# Design review: a minibinder for an Actinomyces Mce-associated membrane protein

The target is the Mce-associated membrane protein from Actinomyces, possibly one domain of it. The site poses a problem of mixed chemistry: acidic and basic side chains sit close together, with greasy and aromatic patches between them. A binder has to match each charge with its opposite and still bury enough nonpolar surface. The structures and binding changes below came from a computational model; none of them was observed in an experiment.

Target sequence: MDFVPQGLDTTQTQALQGYLAYDRATWEAYRDLDGDLSAVEASTTGTALENYRKSYREAQESGGREVGTSRVTVNSVEMQSDSEAAVDVCSDQSQIKQVTESGKDVTQPDWRHTHSFLVSVKLTDGAWKVASLEKKGTDIC

Starting binder, 75 residues: MTKEEELLEEFRKAIERIDANPDDEDYYVRVIMFMRRVRDIRPPGVEFTPEEEEELERLAEEIMEKFRELKKKNQ

Predicted starting complex, target first:
């Protein structure tokens, strides 16, 4: 369940939808661990994609899954240019669990938090994709 | 000790526990996933120095190698 700002123009809305596609794709891939990163690659680029691929490989190799639902609040979408947006988000990951291949809950007890990011979203190859994320803080939103 | 140093020491102790209990596959996964989270999403107030970042990556690779050895042995 996500919350978004009011009054966005067409370009801001497209950039926002790019971020939301990224958020959905990355969590679904961590849940499924079937090697299919097509949705992630369609919504992610730059260092965000490079970092995600490395992390995904480790998760897939271990068999550890991310399950549950994250909740995203989008605080603002600020256009930096016609082809780049800064999206300020709060990702509430407090309900996400980490489970083994057999379904055993191995979530670190003190890791259930909310995370604040400033997300760079860029128009790349005809699609708005997440290019990088800057962590702003934990439990500040 | 700083929070960064405490996290690194926690991971070193996790390796010691793995060495003492090398067949506890679930524990490997727990540590692997926790280290991924620390590397991807920092705990509150954590800022690793470049030297600490290198050590974190070394520890993560060490645990991954031990996990690969366990999985090979169990094939």
């Amino acid at each position: 369940m996500d919350f978004v700002p009011q009054g966005l123009d067409t370009t801001q809305t497209q950039a926002l939808q790019g971020y939301l596609a990224y958020d959905r794709a990355t969590w679904e891939a961590y849940r499924d661990l079937d090697g299919d990163l097509s949705a992630v690659e369609a919504s992610t680029t730059g260092t965000a994609l490079e970092n995600y691929r490395k992390s995904y490989r480790e998760a897939q190799e271990s068999g550890g899954r991310e399950v549950g639902t994250s909740r995203v609040t989008v605080n603002s979408v600020e256009m930096q240019s016609d082809s780049e947006a800064a999206v300020d988000v709060c990702s509430d990951q407090s309900q996400i669990k980490q489970v083994t291949e057999s379904g055993k809950d191995v979530t670190q007890p003190d890791w259930r938090h909310t995370h604040s990011f400033l997300v760079s979203v860029k128009l790349t190859d005809g699609a708005w994709k997440v290019a990088s994320l800057e962590k702003k803080g934990t439990d500040i939103c | 000790m700083t929070k960064e140093e405490e996290l690194l020491e926690e991971f070193r102790k996790a390796i010691e526990r793995i060495d003492a209990n090398p067949d506890d596959e679930d524990y490997y996964v727990r540590v692997i996933m926790f280290m991924r989270r620390v590397r991807d999403i920092r705990p509150p107030g954590v800022e690793f120095t470049p030297e600490e970042e290198e050590e974190l990556e070394r520890l993560a690779e060490e645990i991954m190698e031990k996990f690969r050895e366990l999985k090979k042995k169990n094939q």

On the target, a helix presents K54, S55, E58, A59, E61 and S62. Beside it lie strand residues E66 and Q98, loop residues V106, Q108 and W111, and a basic edge at K135 and K136. The starting binder met this surface mostly with its second helix, helped by the loop after it and by the third helix.

1. The first design carried P44R/R68Y. In the binder's loop, P44 packed on the target's T138; on helix 3, R68 formed a salt bridge with the target's E61. Putting both mutations into the binder lowered its predicted affinity for the target, so the starting binder remained the working design. R44 still packed on T138, but Y68 made no steady contact. The lost charge pairing with E61 may be the reason, though the two mutations were not separated.

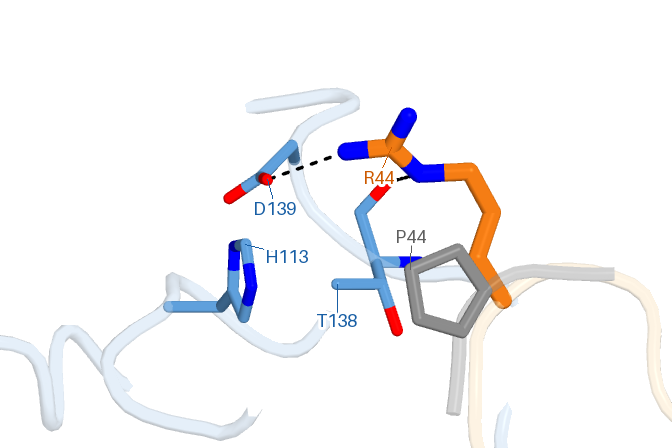
Close-up of P44R, with the old side chain in gray, the new one in orange and the target's H113, T138 and D139 in blue. These views use one predicted model apiece and draw its polar contacts as dashes; only those that persist from model to model count as bonds in the text.

2. The next design changed one residue, M33Y, in the middle of helix 2. M33 packed on the target's G64, E66 and Q98. In this model, M33Y appeared to leave the binder worse at binding the target, and it was dropped. Y33 kept E66 and Q98 but lost G64. A rigid ring probably fits less well beside that small glycine than methionine's flexible chain.

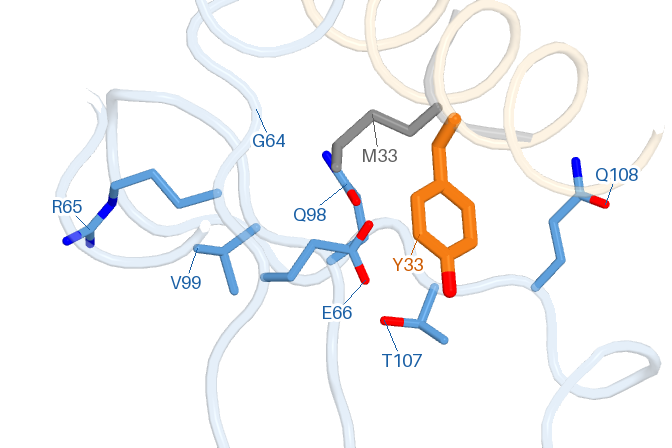
Close-up of M33Y near the target's G64, E66 and Q98.

3. I32M/R39N altered two helix 2 positions. I32 packed on the target's S62, while R39 paired with E58 despite lying near the like-charged K54. Together, the mutations were predicted to disfavor binding to the target, and the working design stayed as it was. M32 still packed on S62, but N39 made no steady contact. Asparagine carries no charge to pair with E58, a likely part of the loss.

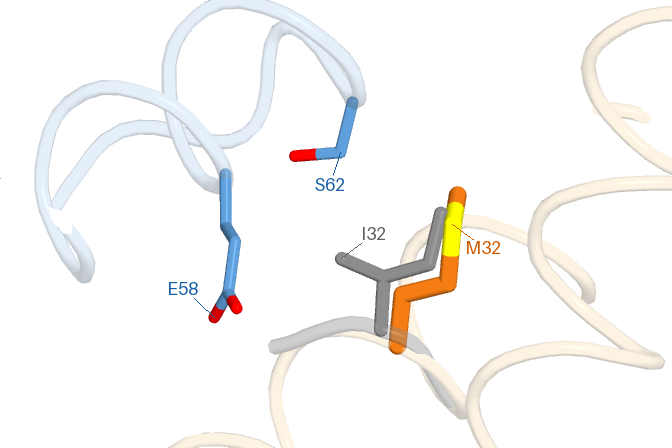
Close-up of I32M, with the target's E58 and S62.

4. R37M/F67T touched helices 2 and 3. R37 formed a salt bridge with the target's E66, hydrogen-bonded to Q93 and packed on W111; F67 packed on S62. Relative to the working design, this was predicted to be an equivalent binder of the target, so nothing was carried forward. M37 made only a faint contact with D110, and T67 only a faint one with E61. The contacts alone would suggest a loss, and they don't explain why none was predicted.

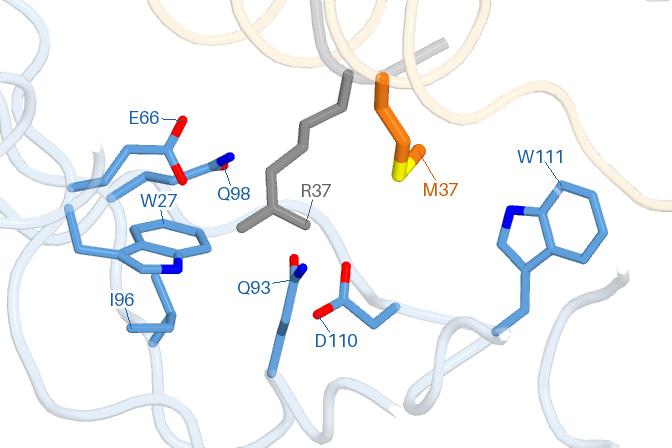
Close-up of R37M, with the target's E66, Q93, D110 and W111 among the residues drawn.

5. R30W was tested alone. R30, on helix 2, packed on the target's V106. The R30W variant probably bound the target worse, according to the model, and was set aside. W30 packed on both V106 and Q108, and its backbone hydrogen-bonded to Q108. Elsewhere, the binder's R36 lost its hydrogen bond to the backbone of S55. Tryptophan's bulk may have cost more in the surrounding fit than its added contact returned.

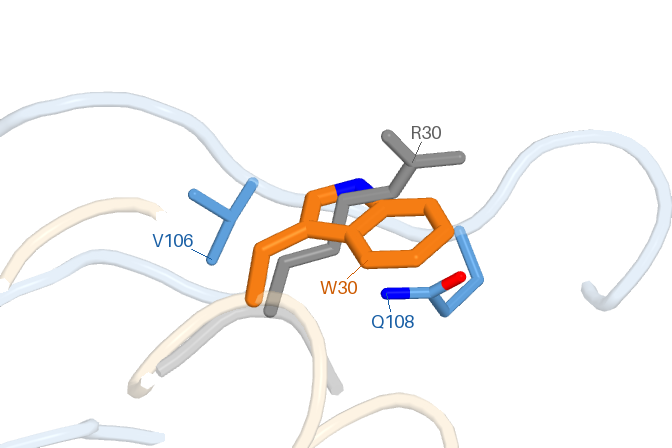
Close-up of R30W against the target's V106 and Q108.

6. I32E/R37M returned to two helix 2 positions. I32 packed on the target's S62, and R37 held E66, Q93 and W111. With both mutations in the binder, predicted affinity for the target fell, and the working design was unchanged. E32 hydrogen-bonded to S62 but also sat against E58; M37 kept only W111. Placing one acid beside another is a plausible cause, although the loss of R37's charge could also have contributed.

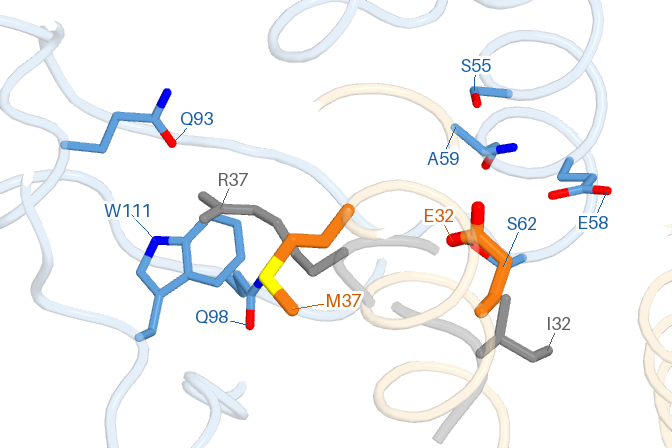
Close-up of I32E and R37M, with the target's E58, S62, Q93 and W111 among the residues drawn.

7. R36W/R37T replaced neighboring arginines on helix 2. R36 hydrogen-bonded to the target's S55 and its backbone, packed on E58 and A59, and paired with E66. R37 also paired with E66, besides reaching Q93 and W111. In this model, the double mutation appeared to leave the binder far worse at binding the target, and it was rejected. W36 kept E58 and A59, and T37 kept W111, but neither could pair with E66. Removing both positive charges near that acid probably hurt.

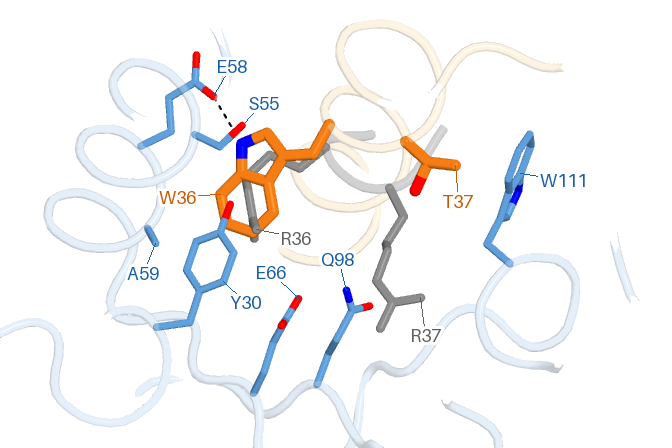
Close-up of R36W and R37T, with the target's S55, E58, A59, E66 and W111 among the residues drawn.

8. F34Y/D40N made two small changes on helix 2. F34 packed on the target's Q108 and W111, and D40 hydrogen-bonded to S55. The pair was predicted to favor binding to the target, and both mutations were carried forward. Y34 still packed on Q108 and W111, and N40 still hydrogen-bonded to S55. The listed contacts were the same in kind, so they don't explain the gain or show which mutation supplied it.

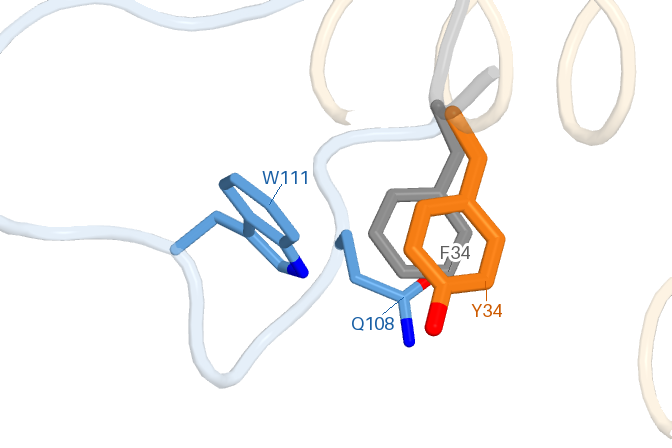
Close-up of F34Y against the target's Q108 and W111.

9. R30Y was tested alone in the new working design, where R30 still packed on the target's V106. Relative to that design, R30Y made the binder a better predicted binder of the target, and it was carried forward. Y30 packed on both V106 and Q108. An aromatic ring can cover this patch without arginine's charge, and tyrosine is smaller than the tryptophan tried earlier, which may explain why the two fared differently.

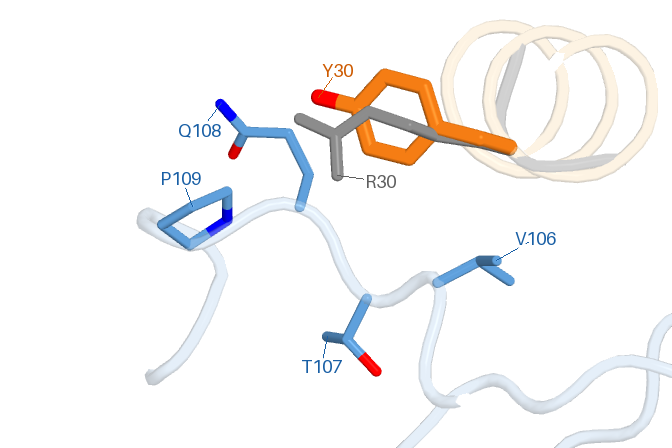
Close-up of R30Y, with the target's V106, T107, Q108 and P109.

10. M33L/M35L changed two helix 2 methionines. M33 packed on the target's A59, G64 and Q98; M35 made no steady contact. The variant probably bound the target worse, by the model's estimate, and was not kept. L33 held the same neighbors, and L35 still made no steady contact. Nearby, however, R36 lost its hydrogen bonds to S55 and to the target's Y30. That disruption is a possible cause, but which leucine brought it about is unresolved.

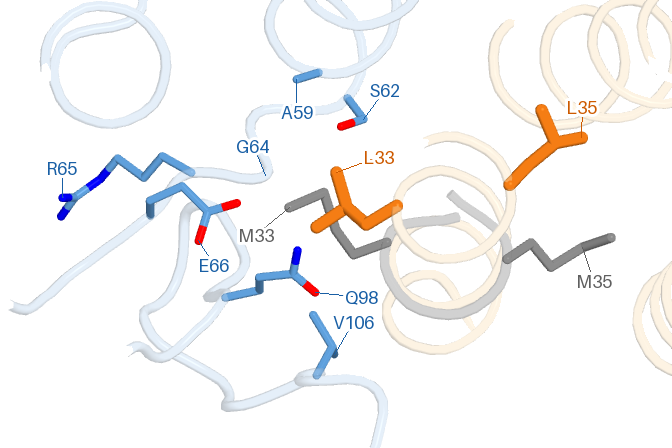
Close-up of M33L and M35L, with the target's A59, G64 and Q98 among the residues drawn.

11. I41V trimmed a side chain in the binder's loop. I41 packed on the target's H115. The mutation lowered predicted affinity for the target, and isoleucine was retained. V41 still packed on H115, and its backbone gained a hydrogen bond to T138, while R42 came near the like-charged K135. Valine's smaller nonpolar surface may fill this spot less well.

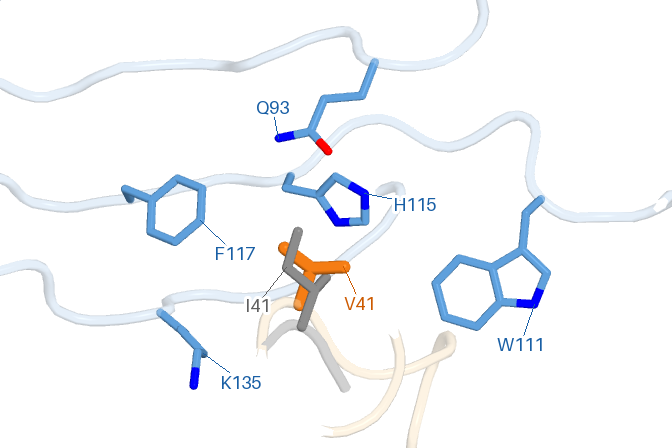
Close-up of I41V, with the target's W111, H115, F117 and K135 among the residues drawn.

12. R36H/P44E changed helix 2 and the loop. R36 hydrogen-bonded to S55 and the target's Y30 and paired with E66; P44 packed on H113 and T138. In this model, the two mutations together appeared to leave the binder better at binding the target, and both were carried forward. H36 hydrogen-bonded to the target's Y30, to E58 and to the backbone of S55, but gave up the E66 salt bridge. E44 packed on K136, where opposite charges may help. Their separate contributions are unknown.

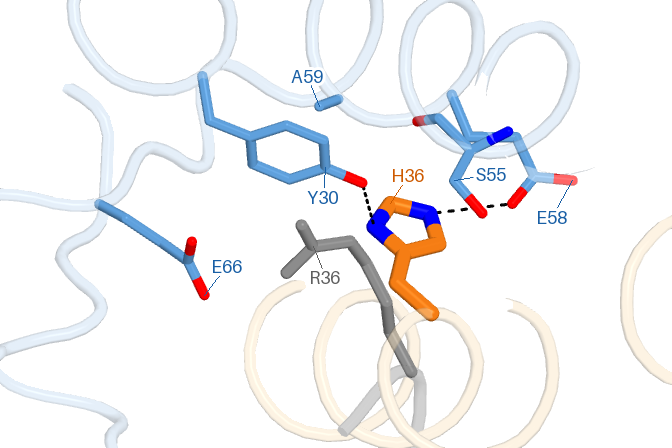
Close-up of R36H, with the target's Y30, S55, E58, A59 and E66.

13. M33L/M35L was tried again in the updated binder. M33 now packed on the target's Y30, G64, R65 and Q98, and M35 still made no steady contact. The pair was again predicted to disfavor binding to the target, and the methionines stayed. L33 kept those neighbors and added E66, while L35 made a faint contact with E58. The contacts don't account for the loss; leucine's stiffer, branched shape may simply suit the site less well.

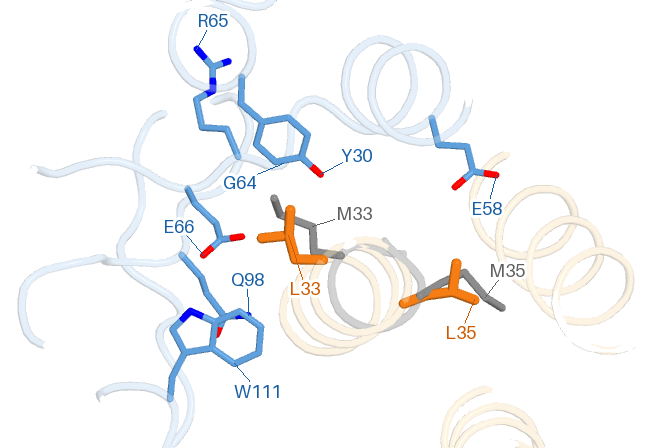
Close-up of M33L and M35L, with the target's Y30, E58, G64, R65, E66 and Q98 among the residues drawn.

14. Y34F/E44S restored the original phenylalanine and changed the loop acid. Y34 packed on the target's Q108, and E44 packed on K136. Relative to the working design, this was predicted to be a poorer binder of the target, and it was dropped. F34 packed on Q108 and W111; S44 hydrogen-bonded to T138 and its backbone. Losing the negative charge near K136 may have mattered, but the joint change leaves that open.

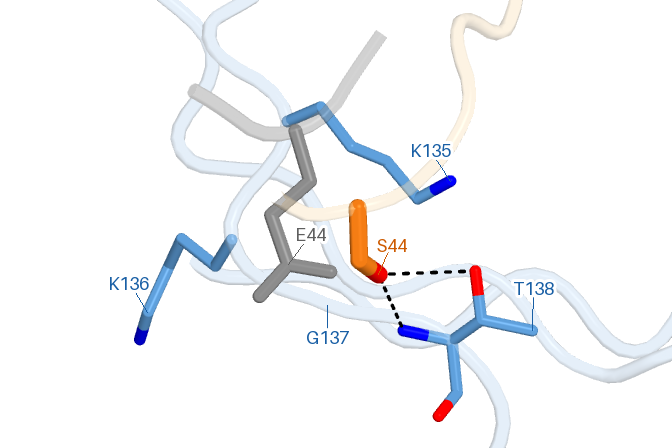
Close-up of E44S, with the target's K135, K136, G137 and T138.

15. I41V/E61D paired the earlier loop mutation with a change on helix 3. I41 packed on the target's F117 and K135, whereas the binder's E61 made no steady contact. The variant probably bound the target about equally, in the model's view, so the working design stood. V41 kept only F117. D61 paired with K54 but also lay near the like-charged E58. The new salt bridge may have offset the trimmed side chain.

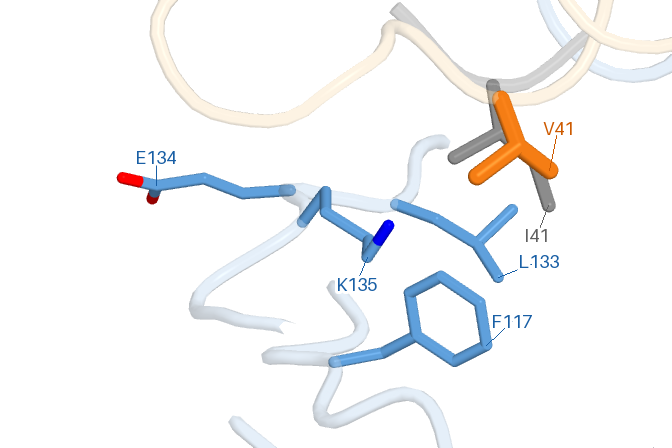
Close-up of I41V, with the target's F117, L133, E134 and K135.

16. M33K/R39K put lysines at two helix 2 positions. M33 packed on the target's Y30, G64, R65 and Q98. R39 paired with E58, hydrogen-bonded to S55, packed on N51 and K54, and made a backbone hydrogen bond to N51. With both lysines in the binder, predicted affinity for the target fell sharply, and the design was rejected. K33 paired with E66, but K39 kept only the E58 salt bridge. Charge alone apparently could not replace methionine's nonpolar packing and arginine's wider set of contacts.

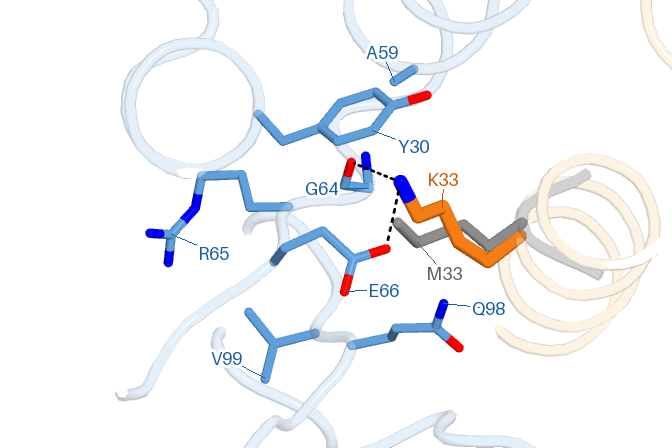
Close-up of M33K, with the target's Y30, G64, R65, E66 and Q98 among the residues drawn.

17. R37L/E57A removed a charge from each of two helices. R37 paired with the target's E66 and packed on W111; the binder's E57 made a faint contact with K54. In this model, the double mutation appeared to leave the binder much worse at binding the target, and it was not kept. L37 packed on Q108 and W111, and A57 made no steady contact. Losing the charge opposite E66 is a likely contributor, though E57A may share the blame.

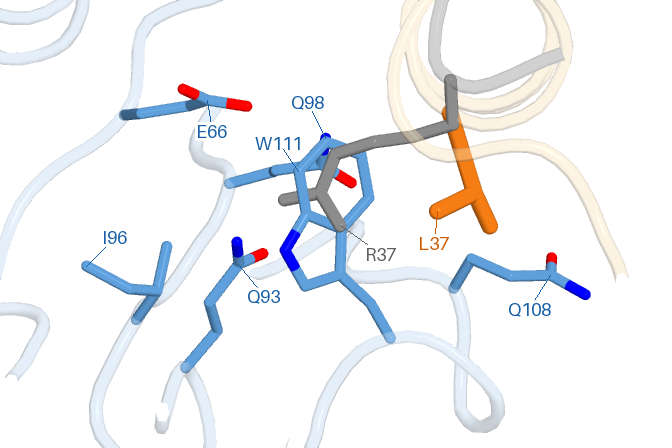
Close-up of R37L, with the target's E66, Q108 and W111 among the residues drawn.

18. M33F/M64L changed helices 2 and 3. M33 packed on the target's Y30, G64, R65 and Q98, and M64 packed on E58 and E61. Together the mutations were predicted to disfavor binding strongly, and the working design was left intact. F33 kept its neighbors and added E66; L64 kept E58 but lost E61. The wider contact at position 33 did not rescue the design, perhaps because a rigid ring fits poorly there.

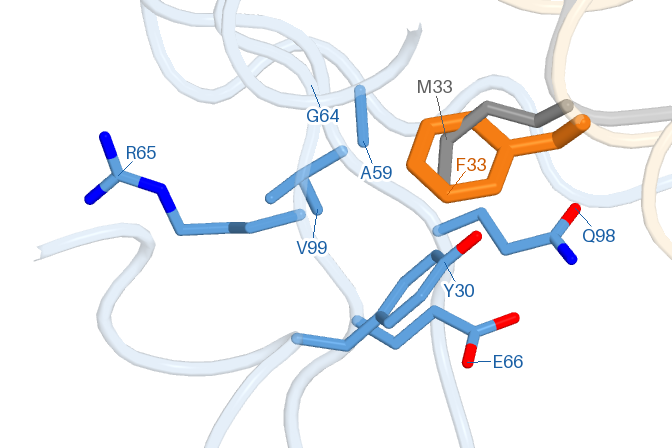
Close-up of M33F, with the target's Y30, G64, R65, E66 and Q98 among the residues drawn.

The best design overall was the one formed at R36H/P44E, which also carried F34Y/D40N and R30Y. It was predicted to bind far better than the starting binder, with a confidently modelled interface.

Final binder: MTKEEELLEEFRKAIERIDANPDDEDYYVYVIMYMHRVRNIRPEGVEFTPEEEEELERLAEEIMEKFRELKKKNQ

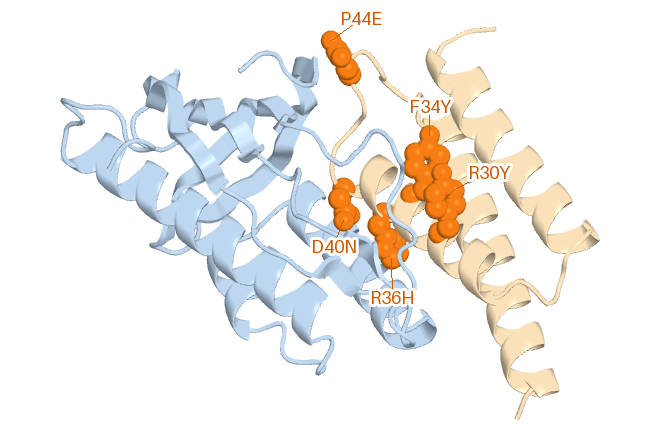
The whole final complex, with the target in pale blue, the binder in pale orange and the side chains that differ from the start shown as orange spheres.

**What this target wants from a binder**

The predictions favor a second helix that carries most of the interface. At position 30, facing V106 and Q108, they favor tyrosine over arginine, while tryptophan was worse than arginine. Position 33 wants methionine: tyrosine failed alone, and leucine, lysine and phenylalanine all failed in combinations. Tyrosine at 34 and asparagine at 40 are worth keeping, though their gain was shared.

Around the target's acids, polar and positive side chains look most useful. Histidine at 36 belonged to an improved pair, and arginine at 39 reaches E58, S55 and N51 together; both of its replacements came in losing pairs. Arginine at 37 is a sensible default opposite E66 and beside W111, but one early methionine variant there was predicted to be neutral. An acid at position 32, close to E58, is best avoided.

In the loop, isoleucine at 41 is the safer choice, since valine lost alone and was neutral only alongside E61D. Glutamate at 44 suits the basic edge near K136, although its effect was never isolated. On helix 3, M64 and R68 face E58 and E61 and deserve caution, because changes at each came only in losing pairs. More broadly, added contact was no guarantee of a better prediction: fit and charge matching both mattered.